User: The target is ribonuclease VapC from Hyphomicrobiales.

Target sequence: MIVLDTNVVSELQGRLHSDRILLWLDGFAVETIFLTTITVGEIRFGLELLADGKRKAALIVQLEAIEAEFSGRVLGFSSSAAHQYGIVSARRHKVGRRMETKNAMIAAICLTHGATLATRNTKDFEGLDLKLINPFEDG

Starting antibody Fv, numbered sequentially along its heavy (H:) and light (L:) chains: VH: EVQLVESGGGLVQPGGSLRLSCAASGFTISNYFMHWVRQAPGKGLEWVASINAKSGSTYYADSVKGRFTISADTSKNTAYLQMNSLRAEDTAVYYCARNGRFGRYLYWGQGTLVTVSS VL: DIQMTQSPSSLSASVGDRVTITCRASQSVGNYLAWYQQKPGKAPKLLIYSASILQSGVPSRFSGSRSGTDFTLTISSLQPEDFATYYCQQSYSAALTFGQGTKVEIK

The predicted pose of the binder on its target:
């Protein structure tokens, strides 16, 4: 089970993206790749900040096409994930390494499912007993 | 095996109506965008309409807005194109298509011929 | 709508020739560009997607490239089965658009 972080998913859309992530995903069985509702929400939030027009409309359609590909494989923030969020956030707070709320929620979802997180920013998630992959590293 | 089978084409008089069907198998249409693309005899490809079968969002070419309606019946795994106020220039082979990988291309059906002639 | 201007409209070539077909988008479409081959009476067949990614089962003599809004389909050594009409298609926007087509004929 591999969960895609926001910066990985955003590489599947827009006019300035390379096809790096599209090709990287070819190395995995489709049923093993997941999104979170946190990531969907973040991308939609960024799109809604854009001025109304053709660019915004196109990016929304592209997000919908991505979501369709992951139908049935978008993980929510469950009660179990909420407990993991509290544990992870408190652990980081106690050592003076406060974690951004969205990152803590994504980490909590991954920990609940025993999933590997694919992200550009692996350093943001270090020290959490979380399996990490950076698909942007030369590999 | 992924298959798209169009039906409902035929001869119709100008001003008439037809409903095209696209029966899908090997996948669930509620997980995809579905499209209609047409090709007039000896001419190029022209996009007609699209639907996100999950959300119900629809999109139309300017040439068909107000005359054509795309729809989906997820219980029958079938997409439809209702064509009203047909004109001679609507004469074409109509292809059903599904989004390919992440919306980067189209996966095509066989096509069905619509002839609008008096 | 995003216009796709495809050229040439037709060309004549011999088996073994290098063939180049171009497509220009009226605005940036990123890599949301596919190339199709169509033979008479058949549905279009995907050759290349994301501007340069070769579809599974398509011969390696086909290649695609992008420079800004200009896209190129190249057939390195034309074969008898390659005589067909070729289309580019953008899928960046909800309003999908195609090039006008390029008919490749036997010289």
């Amino acid at each position: 089970m591999i969960v895609l972080d926001t910066n990985v998913v955003s590489e599947l859309q827009g006019r300035l993206h390379s096809d790096r992530i599209l090709l990287w995903l070819d190395g995995f069985a489709v049923e093993t790749i997941f999104l979170t509702t946190i990531t969907v929400g973040e991308i939609r939030f960024g799109l809604e900040l854009l001025a109304d027009g053709k660019r915004k409309a196109a990016l929304i359609v592209q997000l919908e096409a991505i979501e369709a590909e992951f139908s049935g494989r978008v993980l929510g923030f469950s009660s179990s994930a909420a407990h993991q969020y509290g544990i992870v956030s408190a652990r980081r707070h106690k050592v003076g390494r406060r974690m951004e709320t969205k990152n803590a929620m994504i980490a909590a979802i991954c920990l609940t499912h025993g999933a590997t997180l694919a992200t550009r920013n692996t350093k943001d998630f270090e020290g959490l007993d979380l399996k990490l992959i950076n698909p942007f590293e030369d590999g | 095996e992924v298959q798209l089978v169009e039906s409902g084409g035929g001869l119709v008089q100008p001003g008439g109506s037809l409903r095209l069907s696209c029966a899908a198998s090997g996948f669930t249409i509620s997980n995809y965008f579905m499209h209609w693309v047409r090709q007039a005899p000896g001419k190029g490809l022209e996009w007609v309409a699209s639907i996100n079968a999950k959300s119900g969002s629809t999109y139309y070419a300017d040439s068909v807005k107000g005359r054509f309606t795309i729809s989906a019946d997820t219980s029958k795994n079938t997409a439809y194109l209702q064509m009203n106020s047909l004109r001679a220039e609507d004469t074409a082979v109509y292809y059903c298509a599904r989004n390919g990988r992440f919306g980067r291309y189209l996966y095509w059906g066989q096509g069905t011929l619509v002839t609008v002639s008096s | 709508d995003i216009q796709m201007t495809q050229s040439p409209s037709s060309l004549s070539a011999s088996v073994g020739d290098r063939v180049t077909i171009t497509c220009r988008a009226s605005q940036s479409v990123g890599n949301y560009l596919a190339w199709y081959q169509q033979k008479p009476g058949k549905a279009p067949k995907l050759l290349i997607y994301s501007a340069s990614i070769l579809q599974s089962g398509v011969p390696s003599r086909f290649s695609g490239s992008r420079s800004g809004t200009d896209f190129t389909l190249t057939i390195s050594s034309l074969q008898p089965e390659d005589f067909a009409t070729y289309y580019c298609q953008q899928s960046y926007s909800a309003a999908l658009t195609f090039g006008q087509g390029t008919k490749v004929e036997i010289k």

All structures here are predictions, and every verdict on binding is computed from them rather than measured.

Quick sanity check on isoleucine in place of L:Leu96: predicted gain, loss, or wash?

Reply: A predicted loss, so the starting design remains the parent. The mutation moves a side-chain branch closer to the backbone in CDR-L3, but neither design docks reliably, so contacts cannot explain the result.

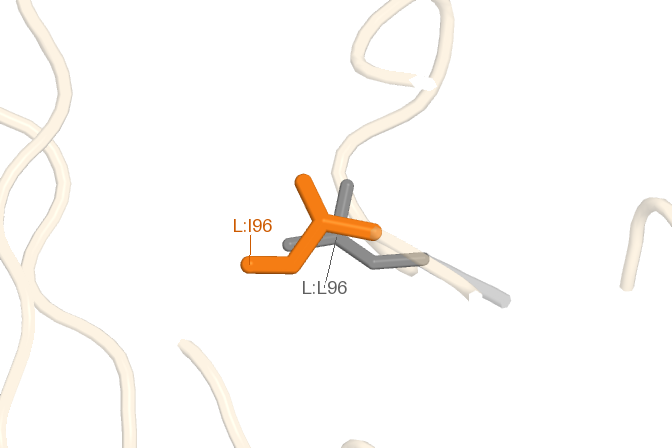
Isoleucine (orange) in place of L:Leu96 (gray), with the parent overlaid on the variant's pose and no target residue (otherwise blue) near enough to draw. Dashes in these pictures mark polar contacts in a single prediction; the text counts only contacts that most of the models share.

User: Does isoleucine in place of H:Arg101 make this a better binder?

Reply: No, a worse one, by prediction. CDR-H3 gives up a positive charge, but with both poses uncertain, no particular contact can be blamed.

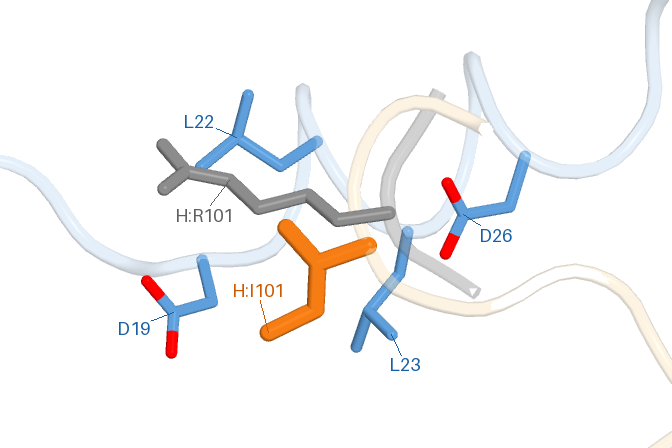
Isoleucine in place of H:Arg101, with the parent overlaid on the variant's pose, near target Asp19, Leu22, Leu23 and Asp26.

User: What does alanine in place of H:Ser57 do to affinity?

Reply: It lowers the predicted affinity. CDR-H2 loses a hydroxyl, though neither model is firm enough to show what that group does.

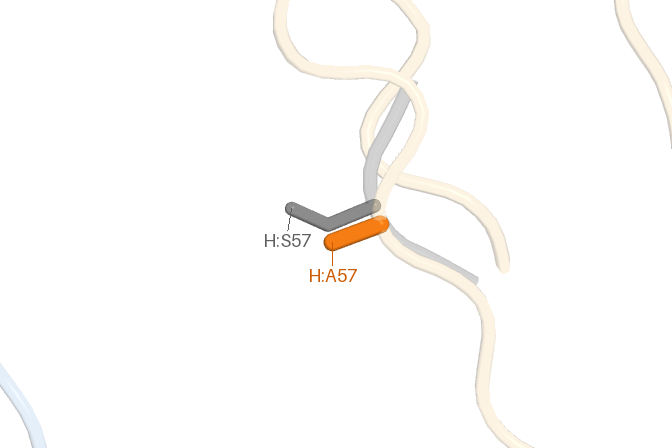
Alanine in place of H:Ser57, with the parent overlaid on the variant's pose and no target residue near enough to draw.

User: Does the design with phenylalanine in place of L:Ile53 outperform the parent?

Reply: No, it is predicted to underperform. With or without this ring in CDR-L2, the antibody's placement is unresolved, leaving the cause open.

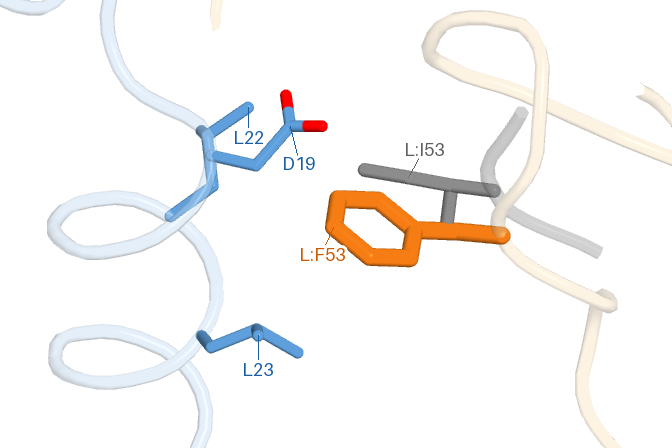
Phenylalanine in place of L:Ile53, near target Asp19, Leu22 and Leu23.

User: Might phenylalanine in place of H:Ser55 make this a weaker binder?

Reply: Not weaker; predicted to be far stronger, in fact, and this design becomes the parent. With serine there is no trustworthy pose, whereas now the CDR-H2 ring rests against the target's helical Glu64 and Glu67. Glutamates have nonpolar stems beneath their charged tips, and a broad ring covering them plausibly settles the antibody in place.

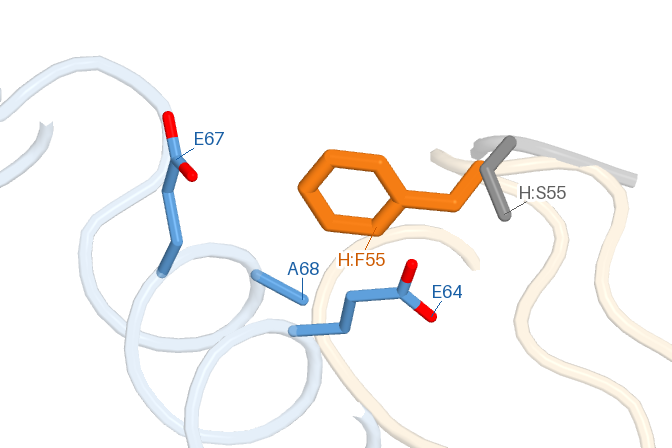
Phenylalanine in place of H:Ser55, beside target Glu64, Glu67 and Ala68.

User: Pick the word for binding with asparagine in place of H:Arg104: stronger or weaker?

Reply: Much weaker, the prediction says. This CDR-H3 arginine hydrogen-bonds to the backbone of target Leu12, and with asparagine the docking becomes uncertain. The shorter side chain probably cannot reach that far.

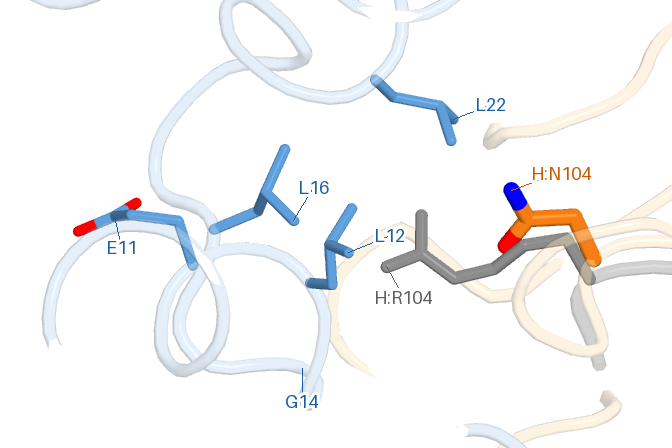
Asparagine in place of H:Arg104, overlaid on the parent's pose, near target Glu11, Leu12, Gly14 and Leu22.

User: Glutamine in place of H:Arg101: gain, loss, or wash?

Reply: A large predicted loss. In the current parent, the arginine lies against target Leu22, hydrogen-bonds to its backbone and forms a salt bridge with Asp26. The glutamine design has no dependable pose. Glutamine can donate hydrogen bonds, but likely lacks the reach and charge this spot needs.

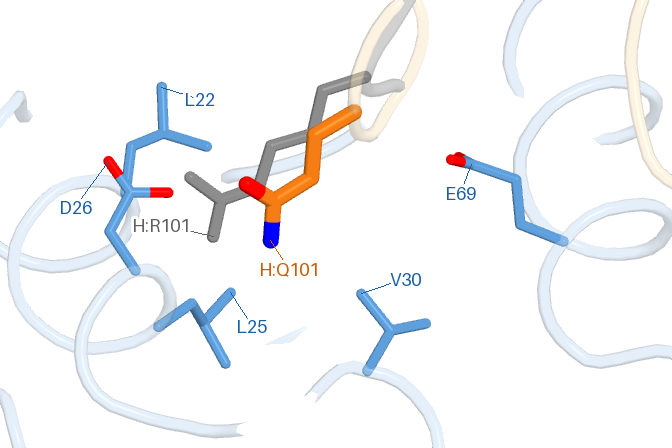
Glutamine in place of H:Arg101, near target Leu22, Leu25, Asp26 and Glu69.

User: Does leucine in place of H:Gly103 make a better binder?

Reply: Yes, it is predicted to, and this design is the new parent. The CDR-H3 glycine only grazes target Glu69, while leucine nestles against Val61, Gln62 and Ala65, apparently covering a largely nonpolar helix face. Elsewhere, H:Asn99 gains a hydrogen bond to Glu69 and L:Ser50 gains one to Asp19, while L:Tyr92 stops pressing against Gln62, so the benefit may not be purely local.

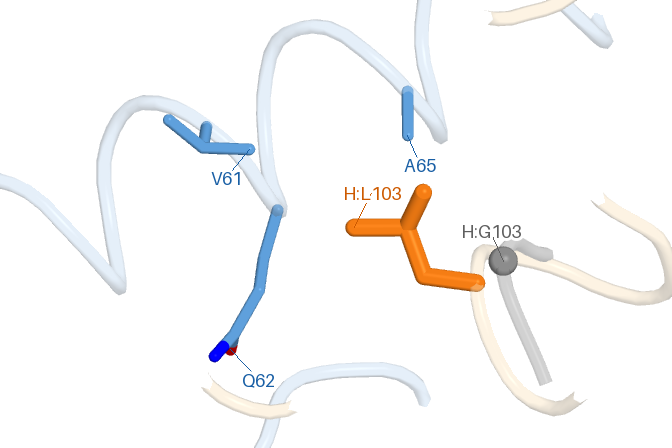
Leucine in place of H:Gly103, beside target Val61, Gln62 and Ala65.

User: What does phenylalanine in place of H:Arg101 do to affinity?

Reply: It lowers the modelled affinity sharply. Arginine's hold on target Leu22 and Asp26 gives way to an unreliable pose. Isoleucine, glutamine and phenylalanine all fare worse here, suggesting that neither nonpolar bulk nor neutral polarity substitutes for a long, positively charged side chain.

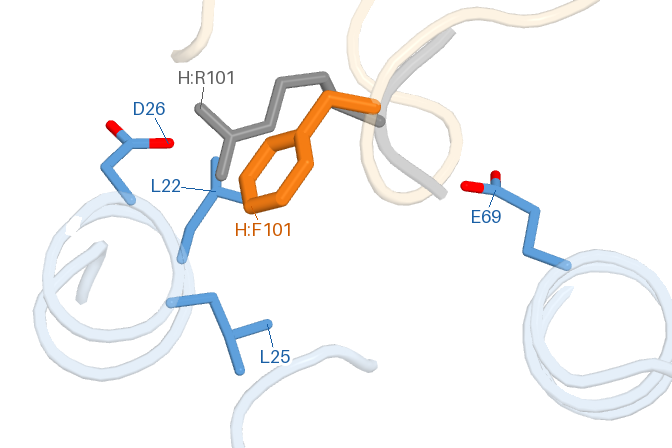
Phenylalanine in place of H:Arg101, overlaid on the parent's pose, near target Leu22, Leu25, Asp26 and Glu69.

User: Does the design with methionine in place of H:Phe55 outperform the parent?

Reply: No, it falls far behind in the predictions. The ring covers target Glu64 and Glu67, but methionine finds no lasting contact. Although H:Phe33 picks up Glu64, H:Asn31 loses its backbone hydrogen bond to Glu69, H:Tyr32 leaves that same residue, and H:Lys54 leaves Ala68. Since serine also does poorly, a rigid, flat ring seems to matter more than hydrophobicity alone.

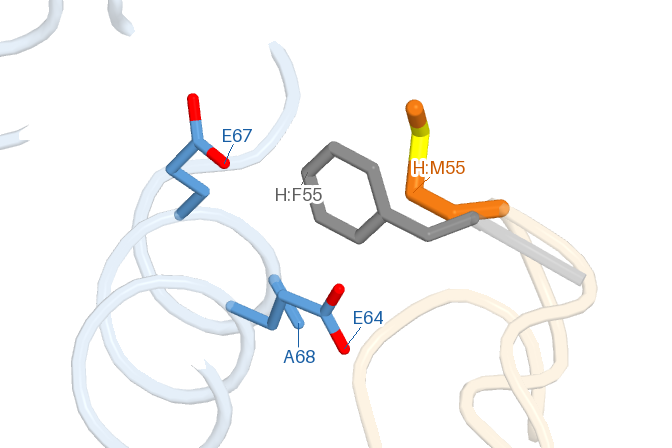
Methionine in place of H:Phe55, near target Glu64, Glu67 and Ala68.

User: Could you tell me whether leucine in place of H:Phe33 weakens binding?

Reply: Yes, it makes a much weaker binder, as computed. This CDR-H1 ring spans target Val61 and Ala65, while leucine reaches only Ala65. H:Asn99 also loses its hydrogen bond to Glu69, and H:Arg101 lets go of Leu22, despite a new salt bridge between H:Arg104 and Asp26. The ring may both cover the helix and brace CDR-H3.

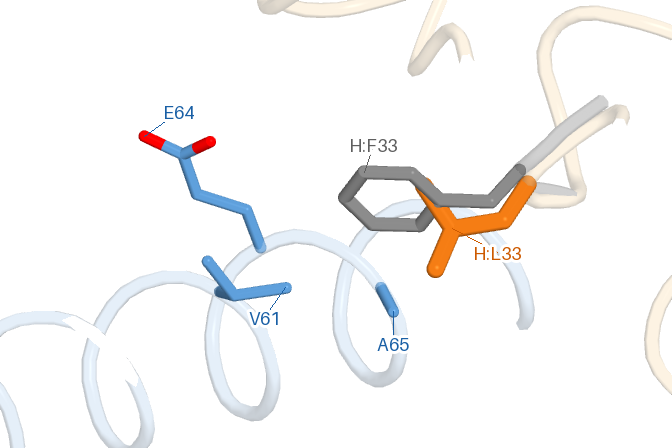
Leucine in place of H:Phe33, near target Val61, Glu64 and Ala65.

User: Stronger or weaker with threonine in place of L:Ser50?

Reply: Predicted to be far weaker. The CDR-L2 serine hydrogen-bonds to Asp19 in a target loop, whereas threonine leans on Leu22 instead. Its extra methyl may turn the hydroxyl away from the aspartate. A new hydrogen bond from H:Lys54 to target Ser71 does not make up the difference.

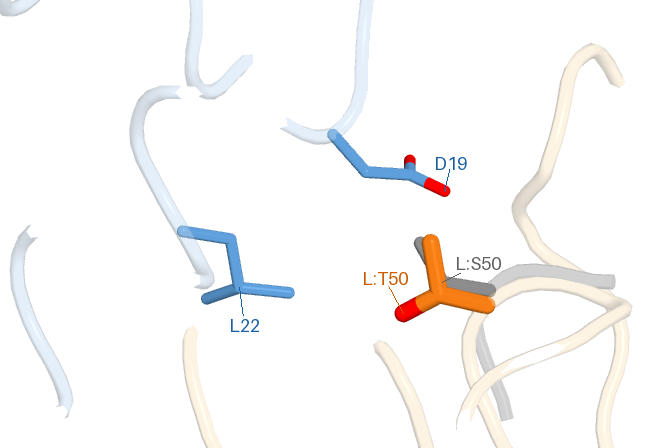
Threonine in place of L:Ser50, near target Asp19 and Leu22.

User: Tryptophan in place of L:Ser93: gain, loss, or wash?

Reply: A predicted wash, so the parent stays. The CDR-L3 serine just brushes target Ala58. Tryptophan lies along Lys54 and Arg55, whose long side chains suit an aromatic face, and L:Tyr92 regains its packing with Gln62. However, H:Asn31 loses its backbone bond to Glu69, H:Tyr32 leaves Glu69, and L:Ser50 releases Asp19. The gains and losses appear to cancel.

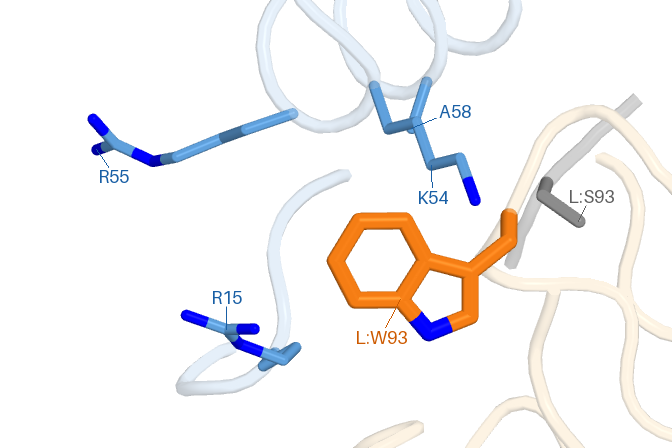
Tryptophan in place of L:Ser93, near target Arg15, Lys54, Arg55 and Ala58.

User: Does proline in place of H:Asn52 make a better binder?

Reply: No, it is predicted to be about the same, and is not kept. The CDR-H2 asparagine skims target Glu64, Ala65 and Ala68, and proline skims only Glu64, so there is probably little to lose. Nearby, H:Lys54 trades contact with Ala68 for a hydrogen bond to Ser71, H:Phe33 meets Glu64, and H:Tyr59 hydrogen-bonds to that glutamate.

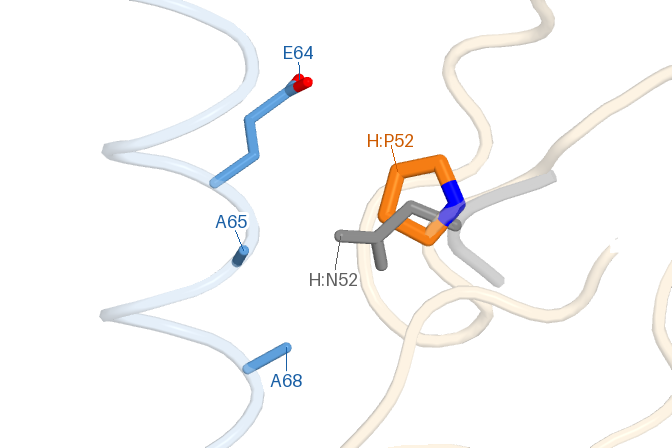
Proline in place of H:Asn52, near target Glu64, Ala65 and Ala68.

User: What does threonine in place of L:Ser52 do to affinity?

Reply: Nothing meaningful; predicted affinity holds steady and the parent stands. Either residue makes only glancing contact with target Asp19 from CDR-L2. Unlike L:Ser50, this serine has no hydrogen bond to the target at stake, which may be why the methyl is tolerated.

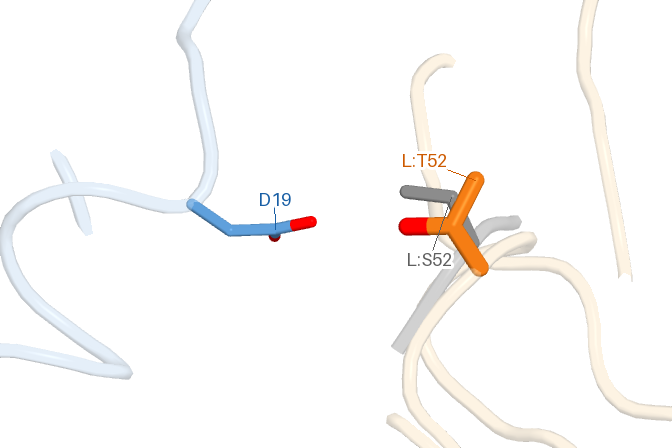
Threonine in place of L:Ser52, near target Asp19.

User: Does the design with histidine in place of H:Phe102 outperform the parent?

Reply: No, it underperforms in the models. This CDR-H3 phenylalanine sits among target Leu12, Leu22, Leu25, Ile66, Glu69 and Phe70. Histidine keeps the backbone hydrogen bond to Glu69 and adds a side-chain one, but loses Leu25, Ile66 and Phe70. Elsewhere, H:Tyr32 leaves Glu69, while H:Phe33 meets Glu64, H:Lys54 bonds to Ser71, and H:Arg104 forms a salt bridge with Asp19. These gains seem not to repay putting a smaller, polar ring in a greasy pocket.

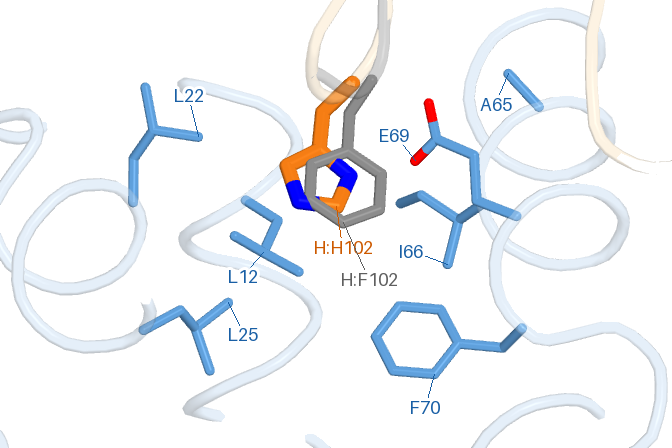
Histidine in place of H:Phe102, among target Leu12, Leu22, Leu25, Ile66, Glu69 and Phe70.

User: Which design is best overall?

Reply: The one with phenylalanine in place of H:Ser55 and leucine in place of H:Gly103. It has a confidently modelled interface and is predicted to bind far better than the start.

Its sequence: VH: EVQLVESGGGLVQPGGSLRLSCAASGFTISNYFMHWVRQAPGKGLEWVASINAKFGSTYYADSVKGRFTISADTSKNTAYLQMNSLRAEDTAVYYCARNGRFLRYLYWGQGTLVTVSS VL: DIQMTQSPSSLSASVGDRVTITCRASQSVGNYLAWYQQKPGKAPKLLIYSASILQSGVPSRFSGSRSGTDFTLTISSLQPEDFATYYCQQSYSAALTFGQGTKVEIK

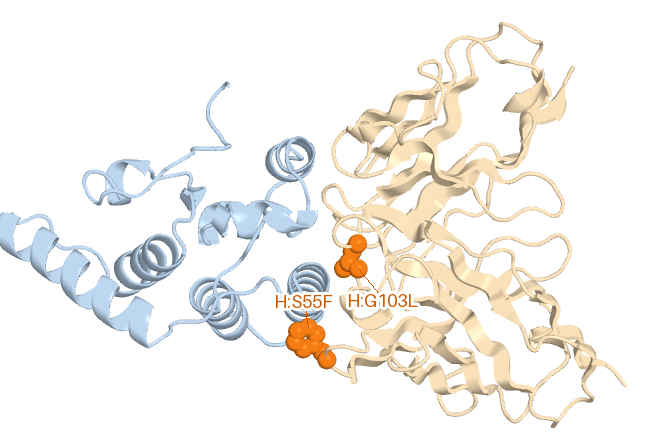
The whole final complex, with the target pale blue, the antibody pale orange and the mutated side chains as orange spheres.

User: What does this target want from a binder?

Reply: The predictions favor nonpolar cover for its helices, flanked by well-placed polar contacts. H:Phe102 fills the hydrophobic pocket between the target's Leu12, Leu22, Leu25, Ile66 and Phe70. H:Phe33 and H:Leu103 cover Val61 and Ala65, and an aromatic ring at H:55 lies over Glu64 and Glu67.

Around these, they favor arginine at H:101 for target Asp26 and the Leu22 backbone, arginine at H:104 for the Leu12 backbone, and a small hydroxyl at L:50 for Asp19. Target Glu69 takes hydrogen bonds from H:Asn99 and the backbones of H:Asn31 and H:Phe102.

The mutations tried at H:52, L:52 and L:93 are tolerated without predicted benefit. The models argue against replacing either arginine with a neutral residue, giving up the rings at H:33 and H:55, making H:102 polar, or branching L:50. They also disfavor buying new contacts at the cost of established ones.